Mutational analysis of a nanobody against Immunity protein 70

The target is Immunity protein 70: MAVGITVGPITAEIGTGSFVHAFFSTVSVHCEPNGWGTRYPRLMNHLYQGYLSHSQAAEALEELQDAHAVLDKVSPSKVVWDVEDLSAQPPWGTNISSDITSLGNYFVSSTGRDLFALLKEILQLSIDRQKDATLG

The starting nanobody, numbered sequentially along its chain, is: QVQLVEYGGGSVQAGGYLRLSCVASGSISRILVMGWYRQAPGKERELVASIWIGGGAKYADSVKGRFTISRDNAKNTVYLQMNSLKPEDTAVYYCAADVSNNPDGLYWGQGTQVTVSS

Backbone model:
Amino acid sequence: MAVGITVGPITAEIGTGSFVHAFFSTVSVHCEPNGWGTRYPRLMNHLYQGYLSHSQAAEALEELQDAHAVLDKVSPSKVVWDVEDLSAQPPWGTNISSDITSLGNYFVSSTGRDLFALLKEILQLSIDRQKDATLG
Amino acid sequence: QVQLVEYGGGSVQAGGYLRLSCVASGSISRILVMGWYRQAPGKERELVASIWIGGGAKYADSVKGRFTISRDNAKNTVYLQMNSLKPEDTAVYYCAADVSNNPDGLYWGQGTQVTVSS
Repeated sequence: MAVGITVGPITAEIGTGSFVHAFFSTVSVHCEPNGWGTRYPRLMNHLYQGYLSHSQAAEALEELQDAHAVLDKVSPSKVVWDVEDLSAQPPWGTNISSDITSLGNYFVSSTGRDLFALLKEILQLSIDRQKDATLG
Repeated sequence: QVQLVEYGGGSVQAGGYLRLSCVASGSISRILVMGWYRQAPGKERELVASIWIGGGAKYADSVKGRFTISRDNAKNTVYLQMNSLKPEDTAVYYCAADVSNNPDGLYWGQGTQVTVSS
């Protein structure tokens, strides 16, 4: 059961529900010291919950760019698979490509795309086409 | 660990309807995606519909407009309303769940038979 983001006729496939949750968990733990959605409400409280209005997509893109800059300075070993269970491990454990140098390039979609790049593209599409984004 | 139990399978004539449900029990970890797969004799298991914890749903092209997936997060239950059933919908229907803290992939139900006669 793959999860993706749809804008109009375009769907950006991401991965499993656990993988999607892991991305948002990692963002929240490393970027949001005051808790889930306190710094990135458009990403964490709208997009993660399944729906982001196109009128909010520019704010979500700014949040995403800020999160990317923060995570790009954090070791891949600091990935948070599940914010609600910090003992949770990725299915591959610590066995990752040597090309992964930070949490900024740790996440790769099921279609082989860098996840930050993919999300920036789909949010930009939402802005440009004035079409809402749905996650599901 | 999570156990999934399907309800609502059976036999119906073409053009009829059925409503499946699947109840998850056990571990209280977040159930991120719930969904339905089906497998007809001699065919591979295929995704029918899935629904994200936030309500976003996806459907196989063959069932769009006829089937509706929904979930009740408080009851850890997923439903499949199957309308305008066709003989080609005949299969064993399996509930599946993607739980946030499961390294082994999906949990699966035992399956429920749906038979649509012409």

All structures are model-generated, and the effects on binding are predicted by scoring them, not measured.

1. L32S changes a CDR1 leucine of the binder that rests against target G17, S18 and H21. With this mutation, predicted binding gets worse than in the starting nanobody, which remains the template. Serine hydrogen-bonds to the backbone of G17 and S18 but no longer reaches H21, suggesting that polar bonds do not repay the lost nonpolar contact.

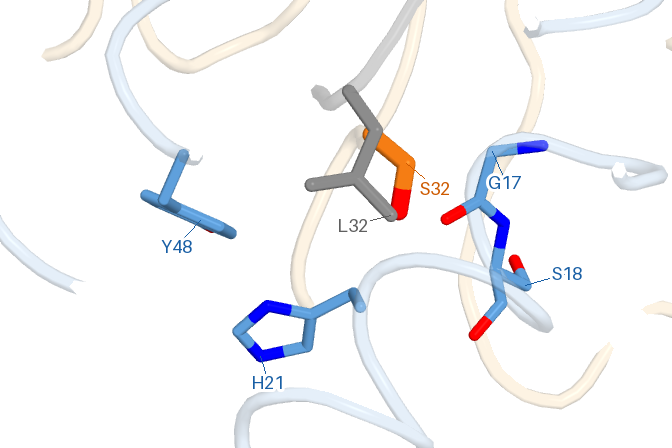
L32S beside target G17, S18, H21 and Y48, with the old side chain gray, the new one orange and target residues blue. Here and below, any dashes link polar atoms that lie close in one sampled model; the text follows the consensus of the predictions, so the two can differ.

2. V33E replaces a CDR1 valine in contact with target M1. The computed consequence for complex formation is a large loss. Glutamate still meets M1, so the likely cost is burying a charge beside a hydrophobic methionine.

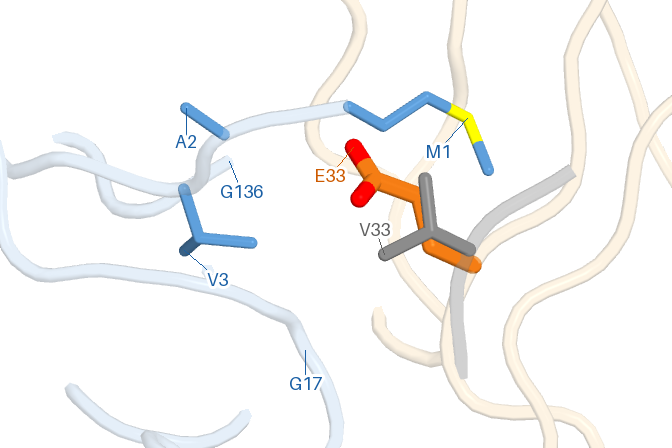
V33E with target M1, A2, V3, G17 and G136.

3. D98R alters a CDR3 aspartate that hydrogen-bonds to the backbone of target G17 and S18 and to the S18 hydroxyl. Scored against the target, this design shows a large loss in predicted affinity. It cannot be placed reliably, so its contacts are unknown, but a long cation is presumably a poor substitute for a compact hydrogen-bond acceptor at the start of a helix.

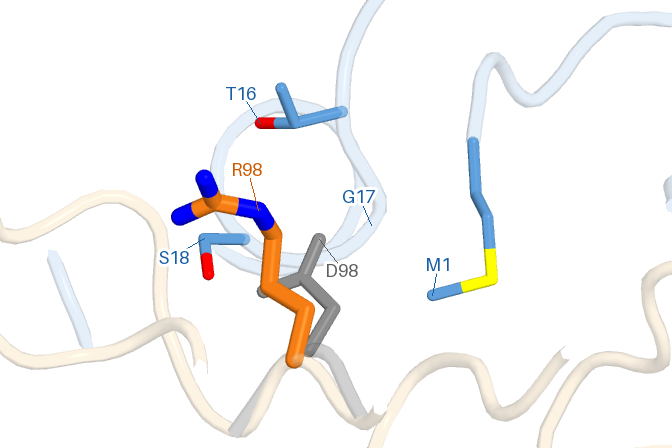
D98R superimposed on the template's pose, with target M1, T16, G17 and S18.

4. D98S shortens the same aspartate, the partner of target G17 and S18. What this does to modelled binding is weaken it. Serine only grazes target M1 and S18, and is probably too short to reproduce the carboxylate's hydrogen bonds.

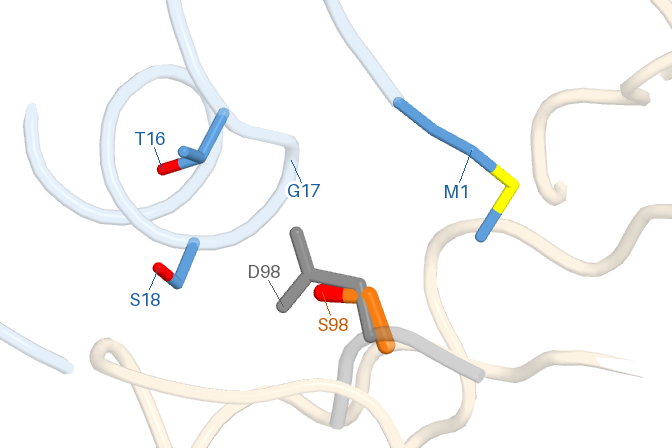
D98S with target M1, T16, G17 and S18.

5. S50G removes a CDR2 side chain that lies against target M1. Here predicted binding gets worse. Glycine hardly reaches M1, and although binder L47 now contacts that methionine and binder K58 bonds to target G136, the pocket around M1 is probably less well filled.

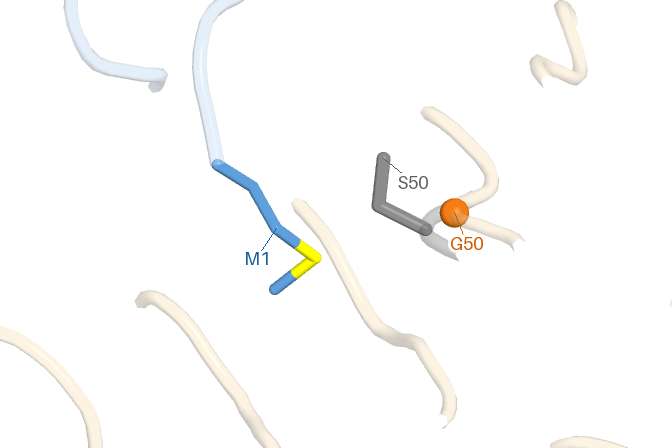
S50G beside target M1.

6. M34A, at a CDR1 position that only brushes target M1, is combined with D98S at the aspartate bonded to target G17 and S18. The expected consequence for complex formation is a large loss. A34 stays marginal to the interface, and S98 holds no stable contact. Since D98S alone costs less, M34A appears to add damage, perhaps by hollowing the nanobody's core.

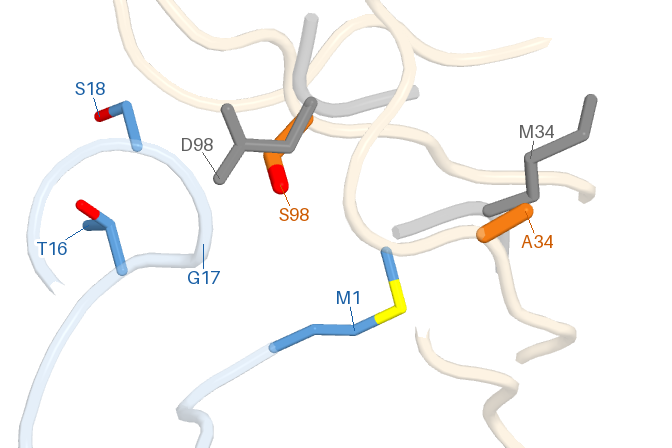
M34A and D98S with target M1, T16, G17 and S18.

7. L32N and G35I change two CDR1 residues, the leucine against target G17, S18 and H21 and a glycine just within reach of target M1. Scored against the target, the design loses much predicted affinity. N32 keeps only G17, I35 finds no lasting partner, and binder V33 and Y37 both lose M1. Isoleucine may crowd the methionine pocket, though the mutations cannot be judged separately.

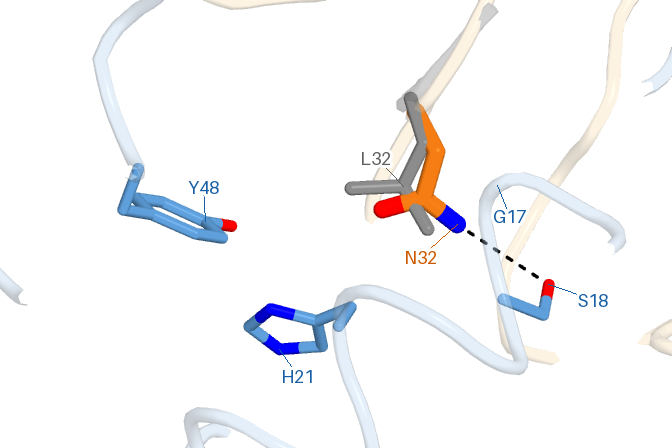
L32N with target G17, S18, H21 and Y48.

8. V33Y puts an aromatic ring in place of the valine touching target M1. Its effect on computed binding is to weaken it greatly. No reliable bound arrangement emerges. Together with V33E, this suggests that the position needs a side chain both small and nonpolar.

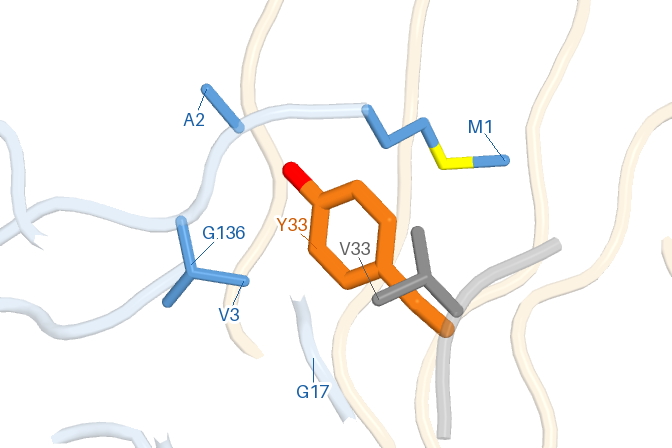
V33Y with target M1, A2, V3, G17 and G136.

9. L32I exchanges the leucine against target G17, S18 and H21 for its isomer. When it comes to this mutation, predicted binding gets worse. Isoleucine keeps the same partners, but binder R30 shifts its salt bridge from target E84 to D82, while binder Y37 loses its hydrogen bond to target M1 and S50 its contact there. Branching nearer the backbone may displace the loop.

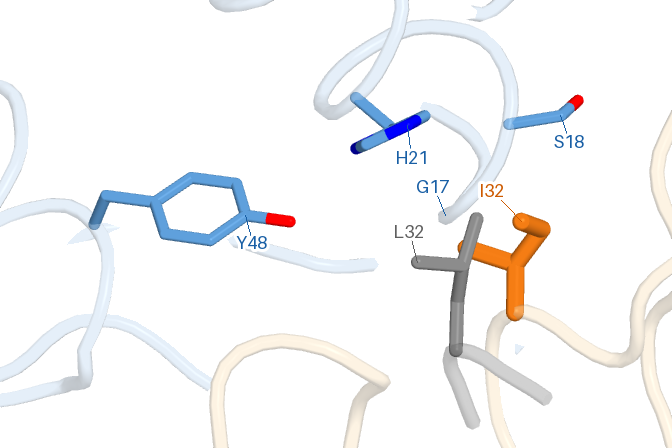
L32I with target G17, S18, H21 and Y48.

10. M34I alters the CDR1 methionine that scarcely meets target M1. The modelled consequence for complex formation is a loss. Isoleucine is equally peripheral, so the contacts do not explain the result; as with M34A, internal packing may be disturbed.

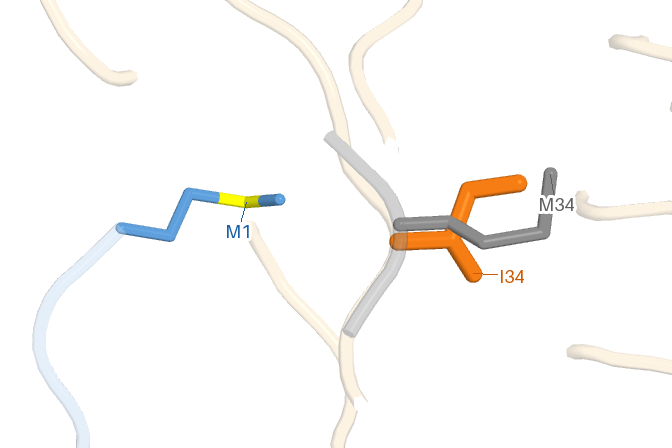
M34I beside target M1.

11. G56S adds a side chain to a CDR2 glycine that skims target L135 and G136. Scored against the target, this design gains predicted affinity and becomes the template. Serine hydrogen-bonds to the L135 backbone, and binder K58 to that of G136. A small polar group seems well suited to the exposed backbone of this terminal strand.

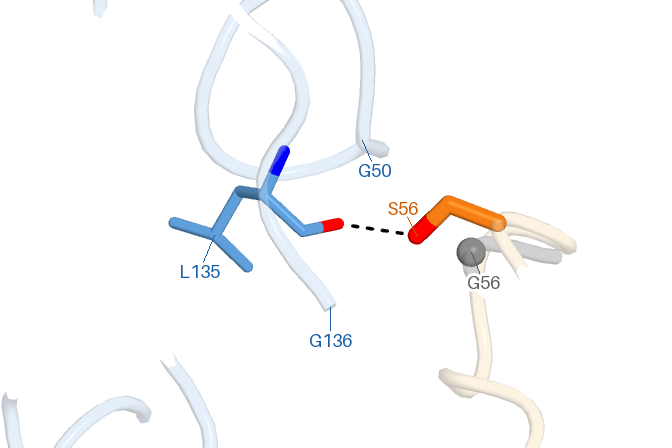
G56S with target G50, L135 and G136.

12. L32T and D98N replace the leucine against target G17, S18 and H21 and the aspartate bonded to G17 and S18. What the pair does to predicted binding is weaken it relative to the new template. T32 retains only G17. N98 bonds to the backbone of G17 and S18 but not to the S18 hydroxyl. Reduced packing, the missing charge or both could be responsible.

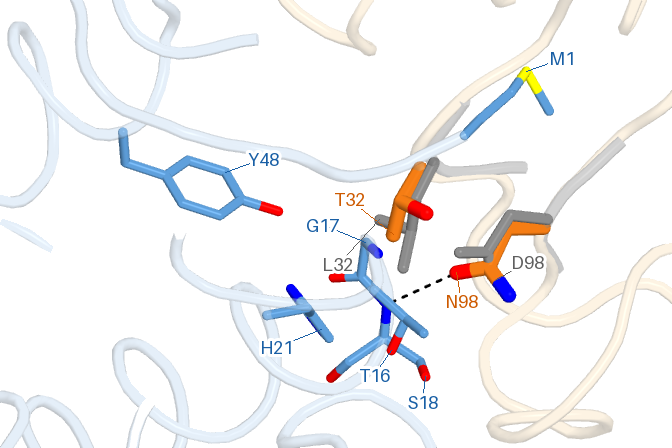
L32T and D98N with target M1, T16, G17, S18, H21 and Y48.

13. G35D in CDR1 and A96S in CDR3 change residues at the fringe of target M1. With these mutations, computed binding gets much worse. D35 makes only a glancing contact, S96 makes none that persists, and binder V33, Y37 and L106 all lose their packing with M1. Added polarity or bulk probably disrupts the pocket, although neither mutation is tested alone.

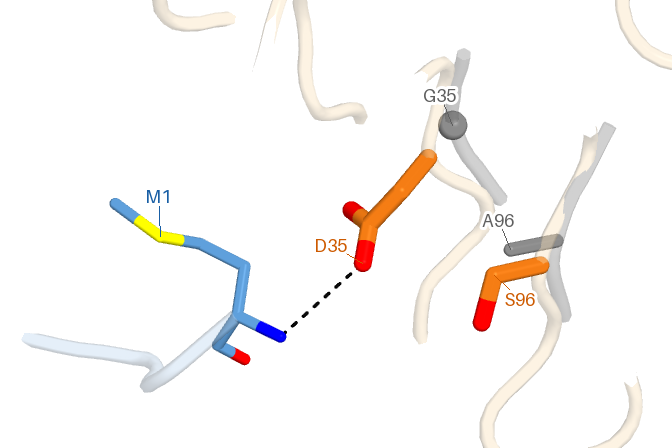
G35D and A96S beside target M1.

14. I53F replaces a CDR2 isoleucine that has no consistent contact with the target. The predicted consequence for complex formation is a gain, and F53 joins S56 in the template. The ring lies against target Y48 and Q49, apparently reaching a helical surface that isoleucine does not.

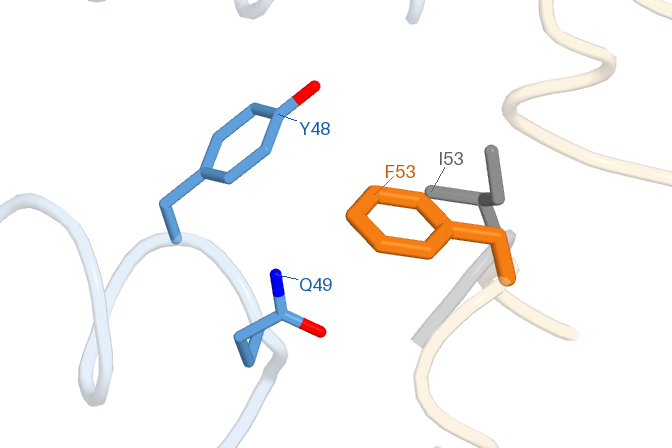
I53F with target Y48 and Q49.

15. K58N changes a CDR2 lysine that bonds to the backbone of target A2 and G136 and leans on G136. Scored against the target, the design shows essentially no change in predicted affinity, and the template keeps its lysine. Asparagine preserves only the G136 hydrogen bond, which suggests that the charge and the A2 bond contribute little.

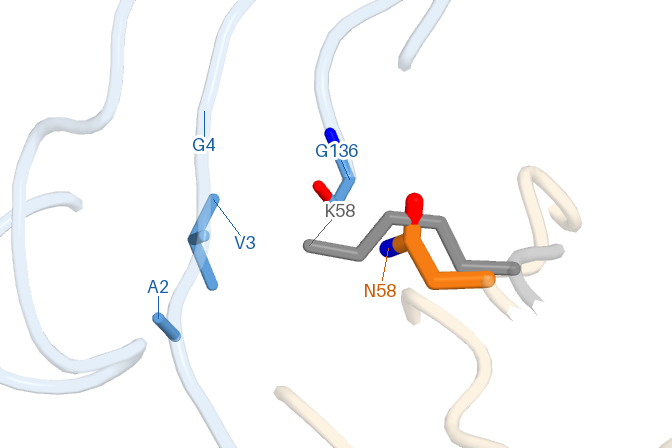
K58N with target A2, V3, G4 and G136.

16. L32P and S56N alter the leucine against target G17, S18 and H21 and the serine bonded to target L135. Their effect on modelled binding is to strengthen it, and both enter the template. Proline keeps the leucine's partners, while asparagine bonds to the backbone of target G50 as well as L135. Binder I28 now meets target D85, and binder S29 engages target D82 and E84, although F53 loses its contacts and Y37 its hydrogen bond. Proline may favorably shape CDR1 and asparagine may profit from its longer reach, but the credit cannot be divided.

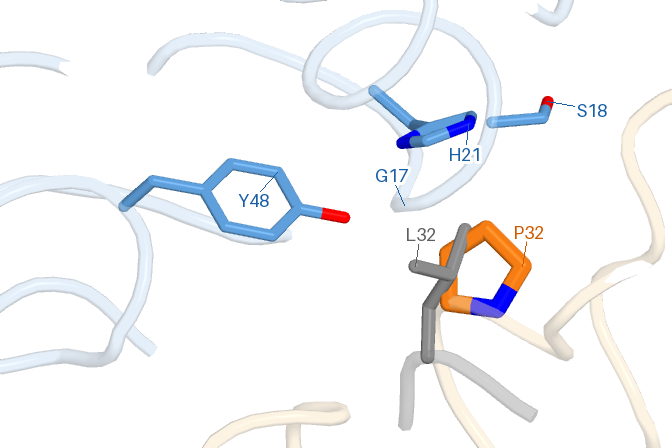
L32P with target G17, S18, H21 and Y48.

17. G54N in CDR2 and V99L in CDR3 change residues that lightly touch target Q49 and S18, respectively. For this pair, predicted binding gets much worse, and the template stands. N54 lies against Q49 and bonds to its backbone, while L99 stays peripheral. Binder I28, S29 and R30 lose their packing with target D85, E84 and Y48, respectively, so either larger residue may be shifting CDR1 away from the target.

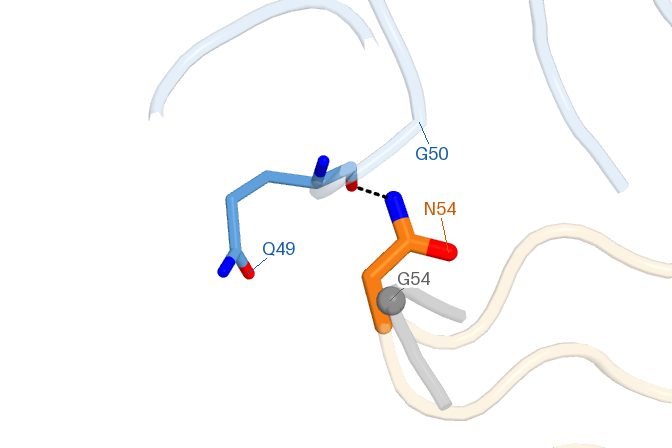
G54N with target Q49 and G50.

The best design overall is design 16, which differs from the start by L32P, I53F and G56N. It is predicted to bind far better than the starting nanobody, and its interface is modelled with confidence.

Its sequence is: QVQLVEYGGGSVQAGGYLRLSCVASGSISRIPVMGWYRQAPGKERELVASIWFGGNAKYADSVKGRFTISRDNAKNTVYLQMNSLKPEDTAVYYCAADVSNNPDGLYWGQGTQVTVSS

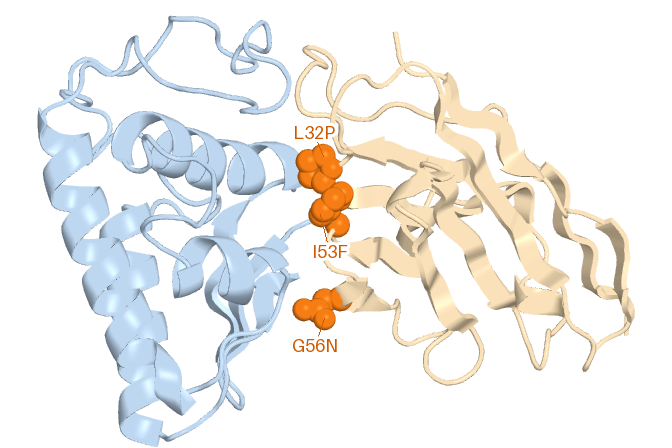
The final complex, with the target pale blue, the binder pale orange and side chains that differ from the start as orange spheres.

The predictions favor a binder that encloses target M1 in a close-fitting, largely nonpolar pocket, formed here by binder V33, Y37, L47, S50 and L106. At the target helix beginning with G17 and S18, they favor aspartate at binder position 98 to accept hydrogen bonds. Beside it, position 32 does best with a nonpolar residue that reaches target H21: leucine, or proline when accompanied by N56. Binder W52, never mutated, spans target V3, G17, V20, Y48, L135 and G136, while binder residues 28 to 30, S100 and N101 engage the target's acidic loop around D82, E84 and D85.

In CDR2, the predictions reward a small polar side chain at position 56 that bonds to the target's backbone, and phenylalanine at 53, although its contacts do not persist in the final model. Lysine and asparagine serve about equally at 58. The predictions disfavor charge or bulk at 33, glycine at 50, serine or isoleucine at 32, and the tested replacements of M34 and D98. Enlarging G35, or G54 together with V99, also appears unfavorable, though that evidence comes only from paired mutations.